Side-chain recognition between a minibinder and 1-pyrroline-5-carboxylate dehydrogenase

The starting design is a 66-residue minibinder that sets a strand and two helices against a bacterial 1-pyrroline-5-carboxylate dehydrogenase. All structures and binding effects described here are computed, not measured.

Target sequence: MIEKLFANTVYVKVFPNRFELKHIESGRSEVEVSSESFTTARLLVGKFSIAERVLKRGMKRLHEKKWFSPSPIVVIQPMEKTDNGLSEVEERVLLELAAGAGARKVSIWVGNELSDDEVTEKAARA

Starting design: MAKMKRRKRGNNVEFELPEENFSVPARKRAAFIEWLIANPELSDEEVDRLFREFYAARGIDRPRRQ

Co-folded model of the target and the binder:
Amino acid sequence: MIEKLFANTVYVKVFPNRFELKHIESGRSEVEVSSESFTTARLLVGKFSIAERVLKRGMKRLHEKKWFSPSPIVVIQPMEKTDNGLSEVEERVLLELAAGAGARKVSIWVGNELSDDEVTEKAARA
Amino acid sequence: MAKMKRRKRGNNVEFELPEENFSVPARKRAAFIEWLIANPELSDEEVDRLFREFYAARGIDRPRRQ
């Protein structure tokens, strides 16, 4: 039986050149629009360093300019360019993006937008 | 070598990140990822192998040393 006294769960939706972030436990949300394009014709995240910088900024704003403690579990969902599922590169890019933004655990979801309860369920997996 | 647990359950792919995952300087990790993005001809199997080798090099833990 595992108990978590304190948890931080962040739902990240990835759009072309934009992230929408929600801290599930508090209900706070942020929208981060990138001034430089990280989306390319082929890939939703085609410019990794730009996307990582923007996501890290969003994570800090989401927690009042502080890093989460403990580090969050991130559920990340690409909202476009998923017609044929994700290639290994695309999965790894999303993993590394969330990890670089401070996640201690990453769950990648492709499908319909998740409710808060669905995000919590995915984050609760070990 | 460093272990990254990947688990797929339907449309959900989960990764448990080992503590050693961040031992490589962030700039080198980003450069590796940018290189992979620039090489679309790599198969999924090749990408998986290259990631495993990249993380194994960080751990200095290989099956055979020459």

The binder's second strand pairs with a target strand, its Val13 and Phe15 making backbone hydrogen bonds to target Ile108 and Val106. In the following loop, binder Leu17 rests against target Leu95, Ala99 and Arg104. The binder's second helix covers target Phe48, while its third lies along the target helix bearing Glu88, Arg92 and Glu96. Each design below makes one mutation in the running best, which at first is the starting design.

1. Incorporating D44K is predicted to leave affinity about the same. Asp44, in the binder's third helix, lies against target Glu88 and hydrogen-bonds to its backbone. Lysine keeps the contact but gives up the bond, while binder Leu42 gains a contact with target Val89. The bond may be dispensable, or its loss offset by placing a positive charge near the glutamate. Asp44 stays.

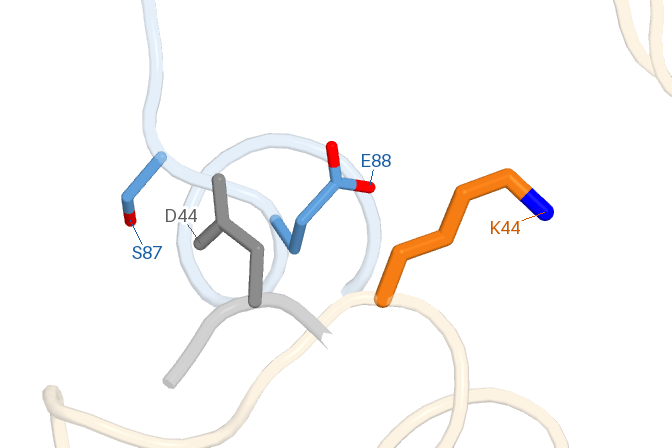
D44K is shown with the old side chain in gray, the new one in orange, and target Ser87 and Glu88 in blue. Dashes in these pictures mark polar contacts in a single prediction; a bond that most other predictions lack is treated as absent in the text.

2. For R29K, the affinity prediction is no real departure from the running best. Arg29, in the binder's second helix, forms salt bridges with target Glu52 and Glu96 and a hydrogen bond to the latter's backbone. Lysine preserves the bridges and trades the hydrogen bond for close contact with target Phe48 and Glu96. Either long, positive side chain seems to serve, and Arg29 is retained.

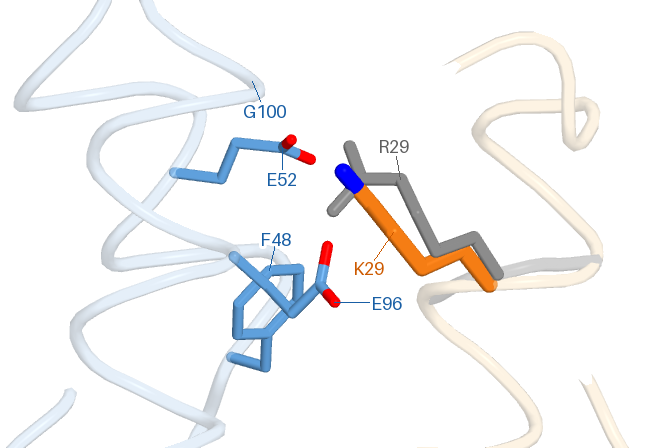
R29K is shown with target Phe48, Glu52, Glu96 and Gly100.

3. Swapping in E14I is expected to make a stronger binder. Glu14, on the binder's second strand, touches target Arg125, whereas isoleucine lies against target Lys105. Neighboring binder Phe15 also gains contact with target Glu91. Beta-branched residues favor strand conformations, so isoleucine may steady the paired strand while offering a nonpolar surface to the lysine's hydrocarbon stem. E14I is carried forward.

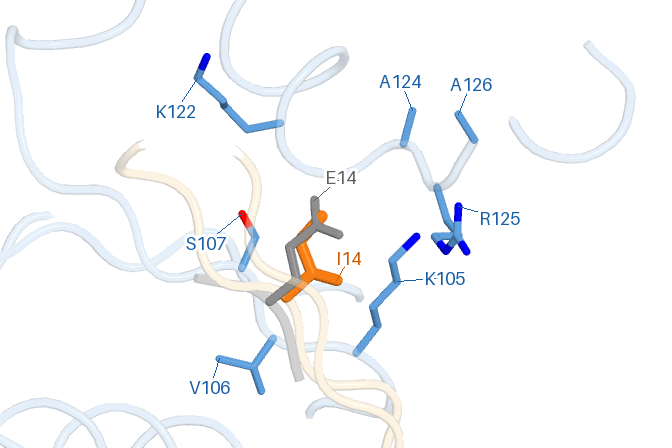
E14I is shown with target residues including Lys105, Val106, Ser107 and Arg125.

4. Incorporating F51Y is predicted to boost affinity. Phe51, in the binder's third helix, rests against target Arg92 and Glu96. Tyrosine preserves those contacts and adds a hydrogen bond to Glu96. The likely benefit is that its hydroxyl finds an acceptor without costing the ring its packing. F51Y joins the running best.

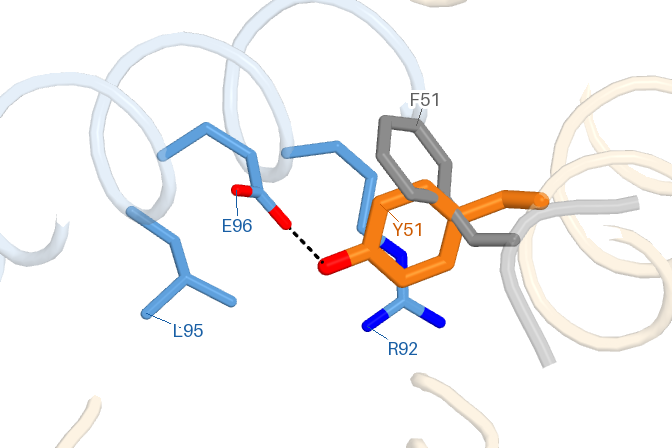
F51Y is shown with target Arg92, Leu95 and Glu96.

5. For Y51N, the computed affinity falls far below that of the running best. Binder Tyr51 lies across target Arg92 and Glu96 and hydrogen-bonds to the glutamate. The asparagine variant cannot be placed reliably on the target, so its contacts are unknown. Although asparagine can donate a hydrogen bond, it probably lacks the reach and surface to replace the ring. Tyr51 stays.

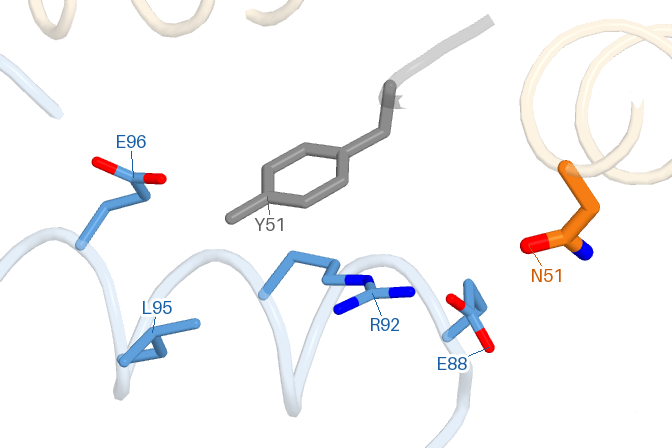
Y51N is laid onto the earlier design's pose, with target Glu88, Arg92, Leu95 and Glu96.

6. Swapping in V47H is expected to make a much weaker binder. Val47, in the binder's third helix, fits against target Glu88 and Val89. With histidine, no dependable arrangement of the complex emerges. A plausible reading is that a larger, more polar ring cannot occupy the space where these helices meet. Val47 is kept.

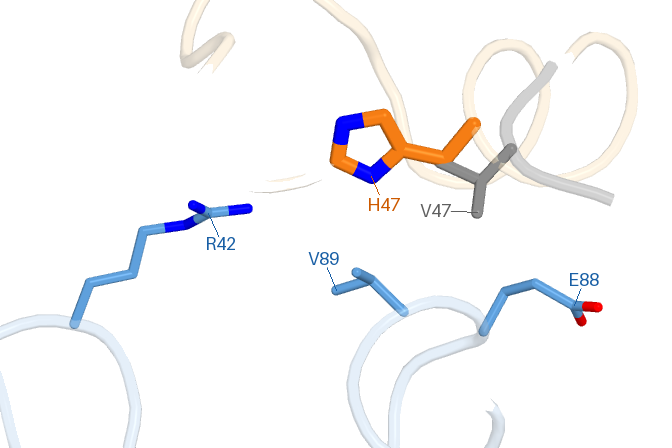
V47H is laid onto the earlier design's pose, with target Arg42, Glu88 and Val89.

7. Incorporating F15Y is predicted to raise affinity. Binder Phe15 pairs through its backbone with target Val106 and sets its ring among target Glu91, Leu95 and Ile108. Tyrosine keeps all of this and adds hydrogen bonds to target Glu91 and Arg92. A nonpolar patch with a charged rim appears to suit a ring with a polar tip. F15Y is carried forward.

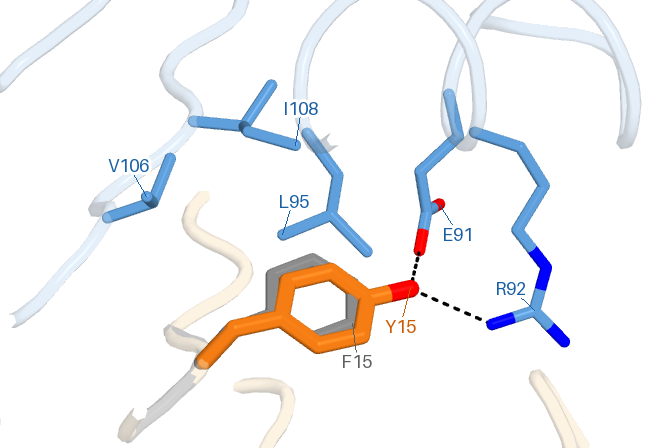
F15Y is shown with target Glu91, Arg92, Leu95, Val106 and Ile108.

8. For R29Y, the affinity prediction is a steep decline from the running best. Binder Arg29 bridges to target Glu52 and Glu96, but tyrosine finds no lasting partner. Contacts shift elsewhere: binder Arg27 takes up target Glu52 while approaching the like-charged target Lys56, and binder Ile33 loses target Phe48. Since lysine is tolerated at position 29, the missing positive charge is the likely cause. Arg29 stays.

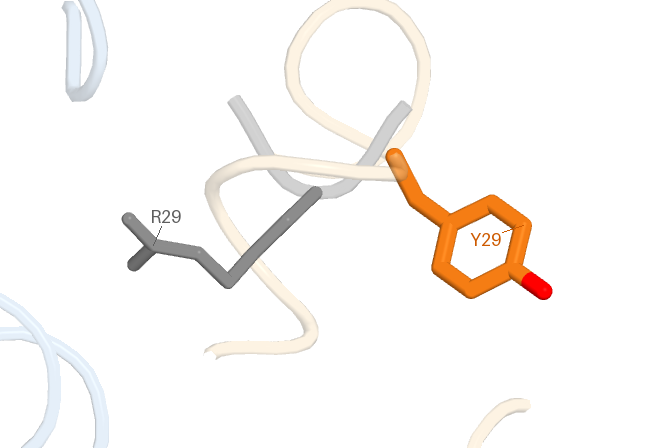
R29Y is shown with the old binder laid onto the new pose and no target residues drawn.

9. Swapping in R6H is expected to make a weaker binder. Arg6, on the binder's first strand, forms a salt bridge with target Glu91. Histidine, shorter and mostly neutral, holds no steady contact with the target, and binder Ile14 also loses touch with target Ala126. These changes do not establish whether the cost comes from the lost bridge or from histidine itself. Arg6 is retained.

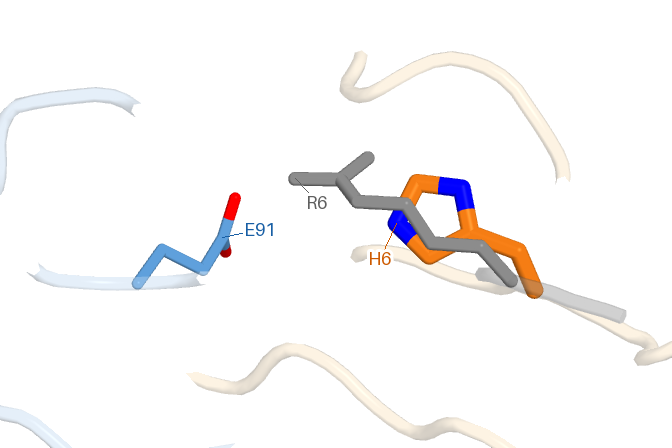
R6H is shown with target Glu91.

10. Incorporating N21F is predicted to boost affinity. Asn21, in the binder's first helix, has no persistent target contact, whereas phenylalanine reaches target Ala99. Binder Phe22 and Leu17 gain contacts with target Arg104 and Leu95, respectively, although binder Met4 and Ile14 give some up. Alanine's small side chain plausibly leaves room for a ring to cover nonpolar surface on the target helix. N21F joins the running best.

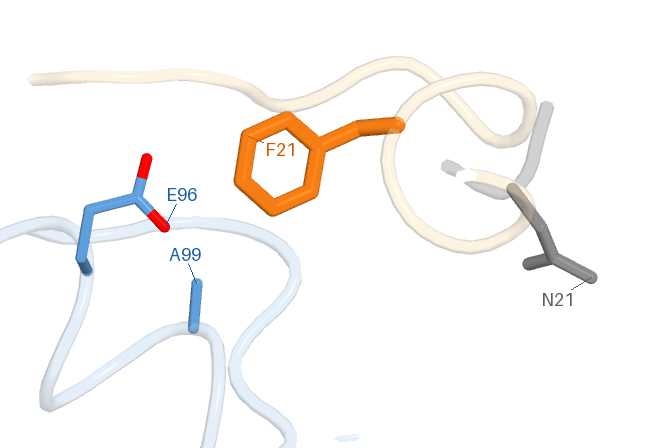
N21F is shown with target Glu96 and Ala99, the old binder laid onto the new pose.

11. For N12I, the computed affinity is about level with the running best. Asn12, on the binder's second strand, hydrogen-bonds to target Ser107 and touches target Trp109 and Lys122. Isoleucine lies against Ser107 and Lys122, without the bond or the tryptophan contact. Its nonpolar surface and strand preference may balance those losses. Asn12 stays.

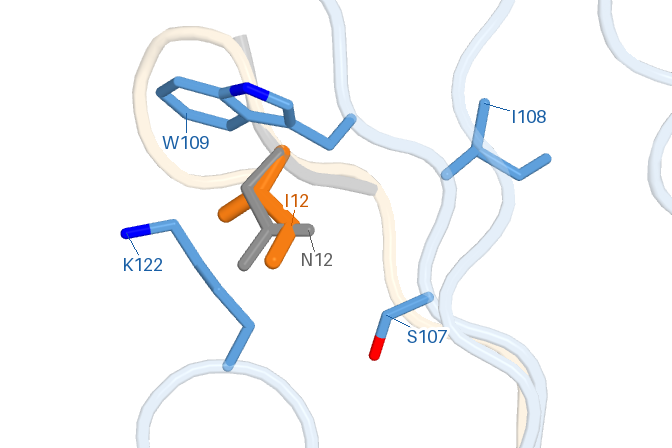
N12I is shown with target Ser107, Ile108, Trp109 and Lys122.

12. Swapping in V13Y is expected to weaken binding. Binder Val13 touches target Glu91 and pairs through its backbone with target Ile108. Tyrosine preserves both interactions and adds packing against Ile108, while binder Phe22 loses target Arg104. The local contacts do not explain the decline, though a compact, beta-branched residue may support the strand better. Val13 is kept.

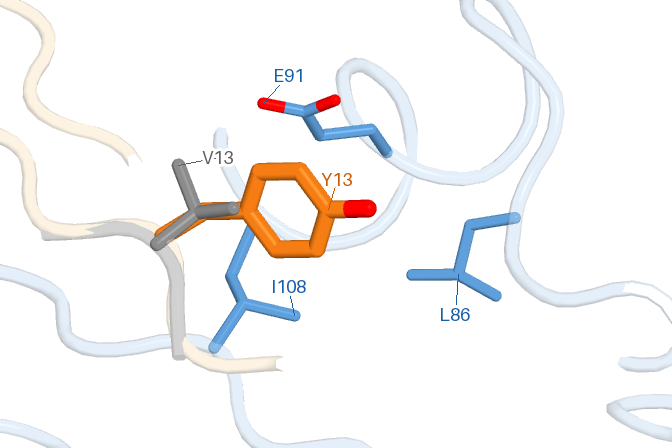
V13Y is shown with target Leu86, Glu91 and Ile108.

13. Incorporating I14F is predicted to make little difference to affinity. In the running best, binder Ile14 now rests against target Arg125. Phenylalanine instead spreads over target Lys105, Val106, Ser107 and Ala126. The broader footprint brings no clear advantage, suggesting that this site accepts nonpolar side chains of different shapes. Ile14 stays.

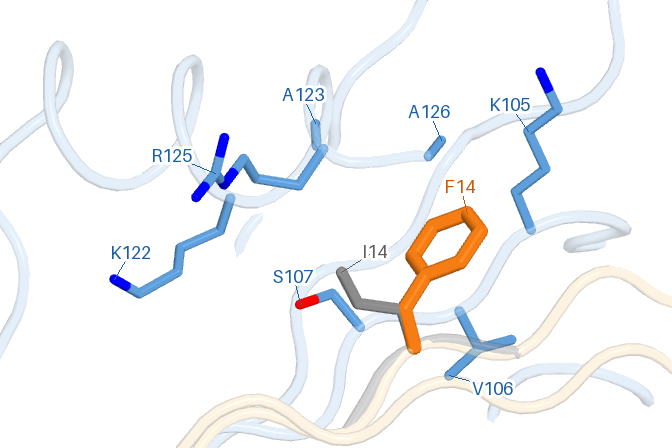
I14F is shown with target residues including Lys105, Val106, Ser107, Arg125 and Ala126.

14. For R65D, the affinity prediction is essentially unchanged from the running best. Arg65, near the binder's C-terminus, lies against target Glu88 and forms a salt bridge with it, while aspartate makes no sustained target contact. A bridge from a mobile tail may be worth little, and such a tail could easily carry a negative charge away from the glutamate. Arg65 is retained.

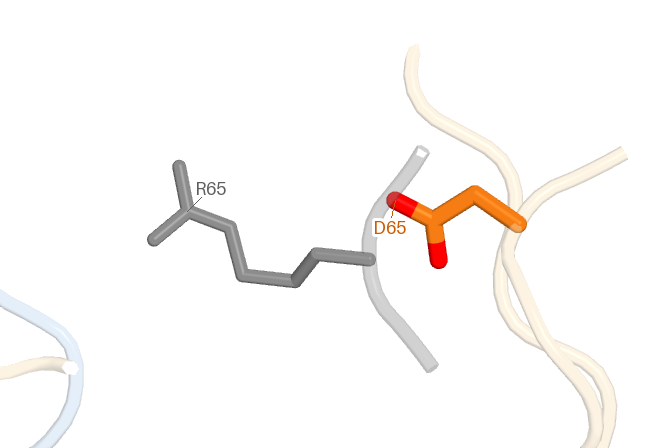
R65D is shown with the old binder laid onto the new pose and no target residues drawn.

15. Swapping in L17D is expected to make a far weaker binder. Binder Leu17 nestles among target Leu95, Ala99 and Arg104, with a backbone hydrogen bond to the arginine. Aspartate keeps none of these interactions, and binder Phe22 also loses Arg104. Despite the nearby positive charge, a short carboxylate probably pays too much to shed its water against this largely nonpolar patch. Leu17 stays.

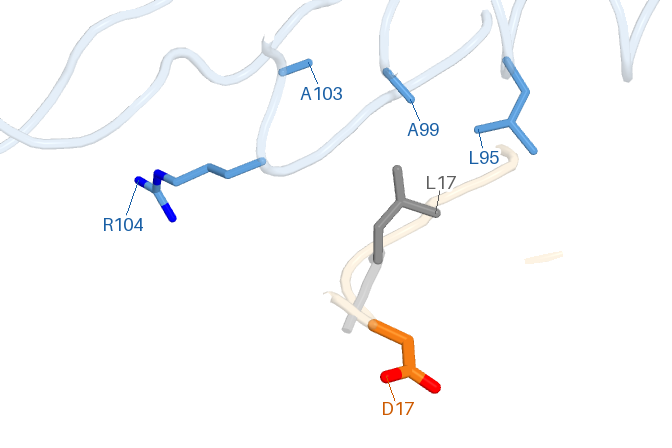
L17D is shown with target Leu95, Ala99, Ala103 and Arg104.

16. Incorporating Y51W is predicted to leave affinity about where it is. Like binder Tyr51, tryptophan lies against target Arg92 and hydrogen-bonds to target Glu96, though some packing moves from Glu96 to target Leu95. The indole NH apparently stands in for the hydroxyl. Together with the phenylalanine and asparagine designs, this suggests a preference for an aromatic ring bearing a donor. Tyr51 is kept.

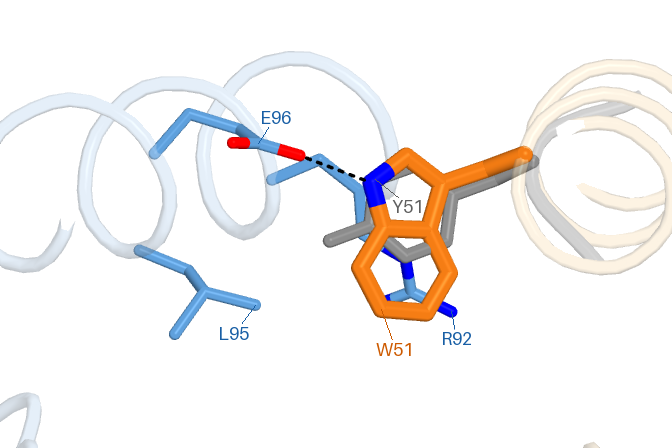
Y51W is shown with target Arg92, Leu95 and Glu96.

17. For R6Y, the computed affinity roughly matches the running best. The salt bridge from binder Arg6 to target Glu91 disappears and tyrosine makes no lasting target contact, while binder Ile14 gains target Ala126. Histidine loses the same bridge and fares worse, so that loss alone seems not to decide the outcome. Tyrosine may suit the strand better, but the contacts leave this unresolved. Arg6 stays.

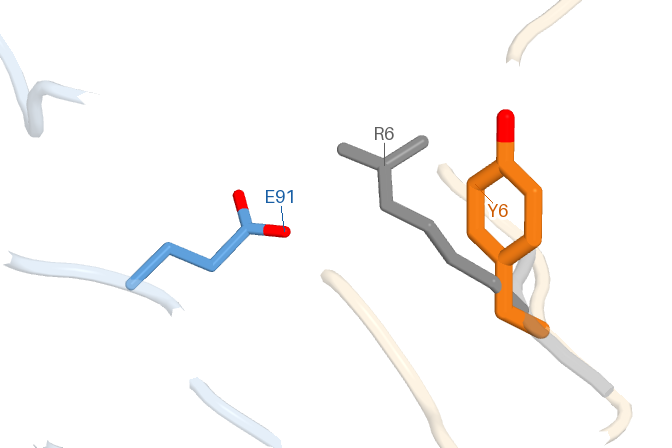
R6Y is shown with target Glu91.

The best design overall is design 10, which combines E14I, F15Y, N21F and F51Y and is predicted to bind far better than the start.

Final design: MAKMKRRKRGNNVIYELPEEFFSVPARKRAAFIEWLIANPELSDEEVDRLYREFYAARGIDRPRRQ

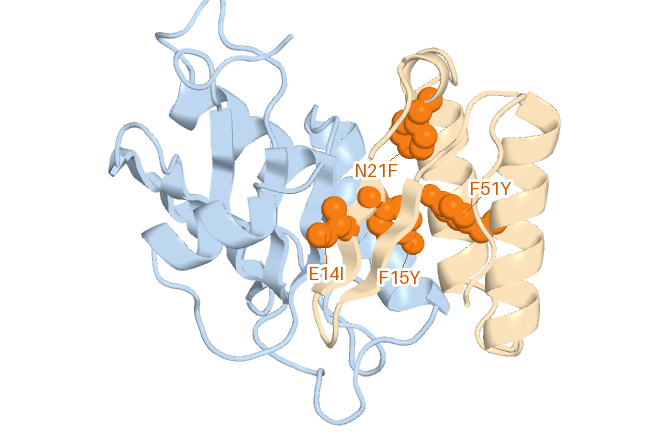
The final complex is shown with the target in pale blue, the binder in pale orange, and the side chains that differ from the start as orange spheres.

The predictions favor a binder that pairs with the target strand around Val106 and Ile108 while covering the target helix from Glu88 to Ala99. On the binder's strand, they favor compact valine at 13, a nonpolar residue such as isoleucine or phenylalanine at 14, and tyrosine at 15 to reach target Glu91. Just beyond it, leucine at 17 and phenylalanine at 21 cover the nonpolar surface around target Ala99. On the binder's second and third helices, they favor arginine or lysine at 29, small nonpolar valine at 47, and tyrosine or tryptophan at 51 to donate a hydrogen bond to target Glu96.

Binder positions 12, 44 and 65 each tolerate the one mutation tried, and position 6 accepts tyrosine but fares worse with histidine. The predictions argue against a bulky tyrosine at 13, and most strongly against aspartate at 17, a neutral ring in place of the charge at 29, histidine at 47, and a short polar side chain in place of the ring at 51.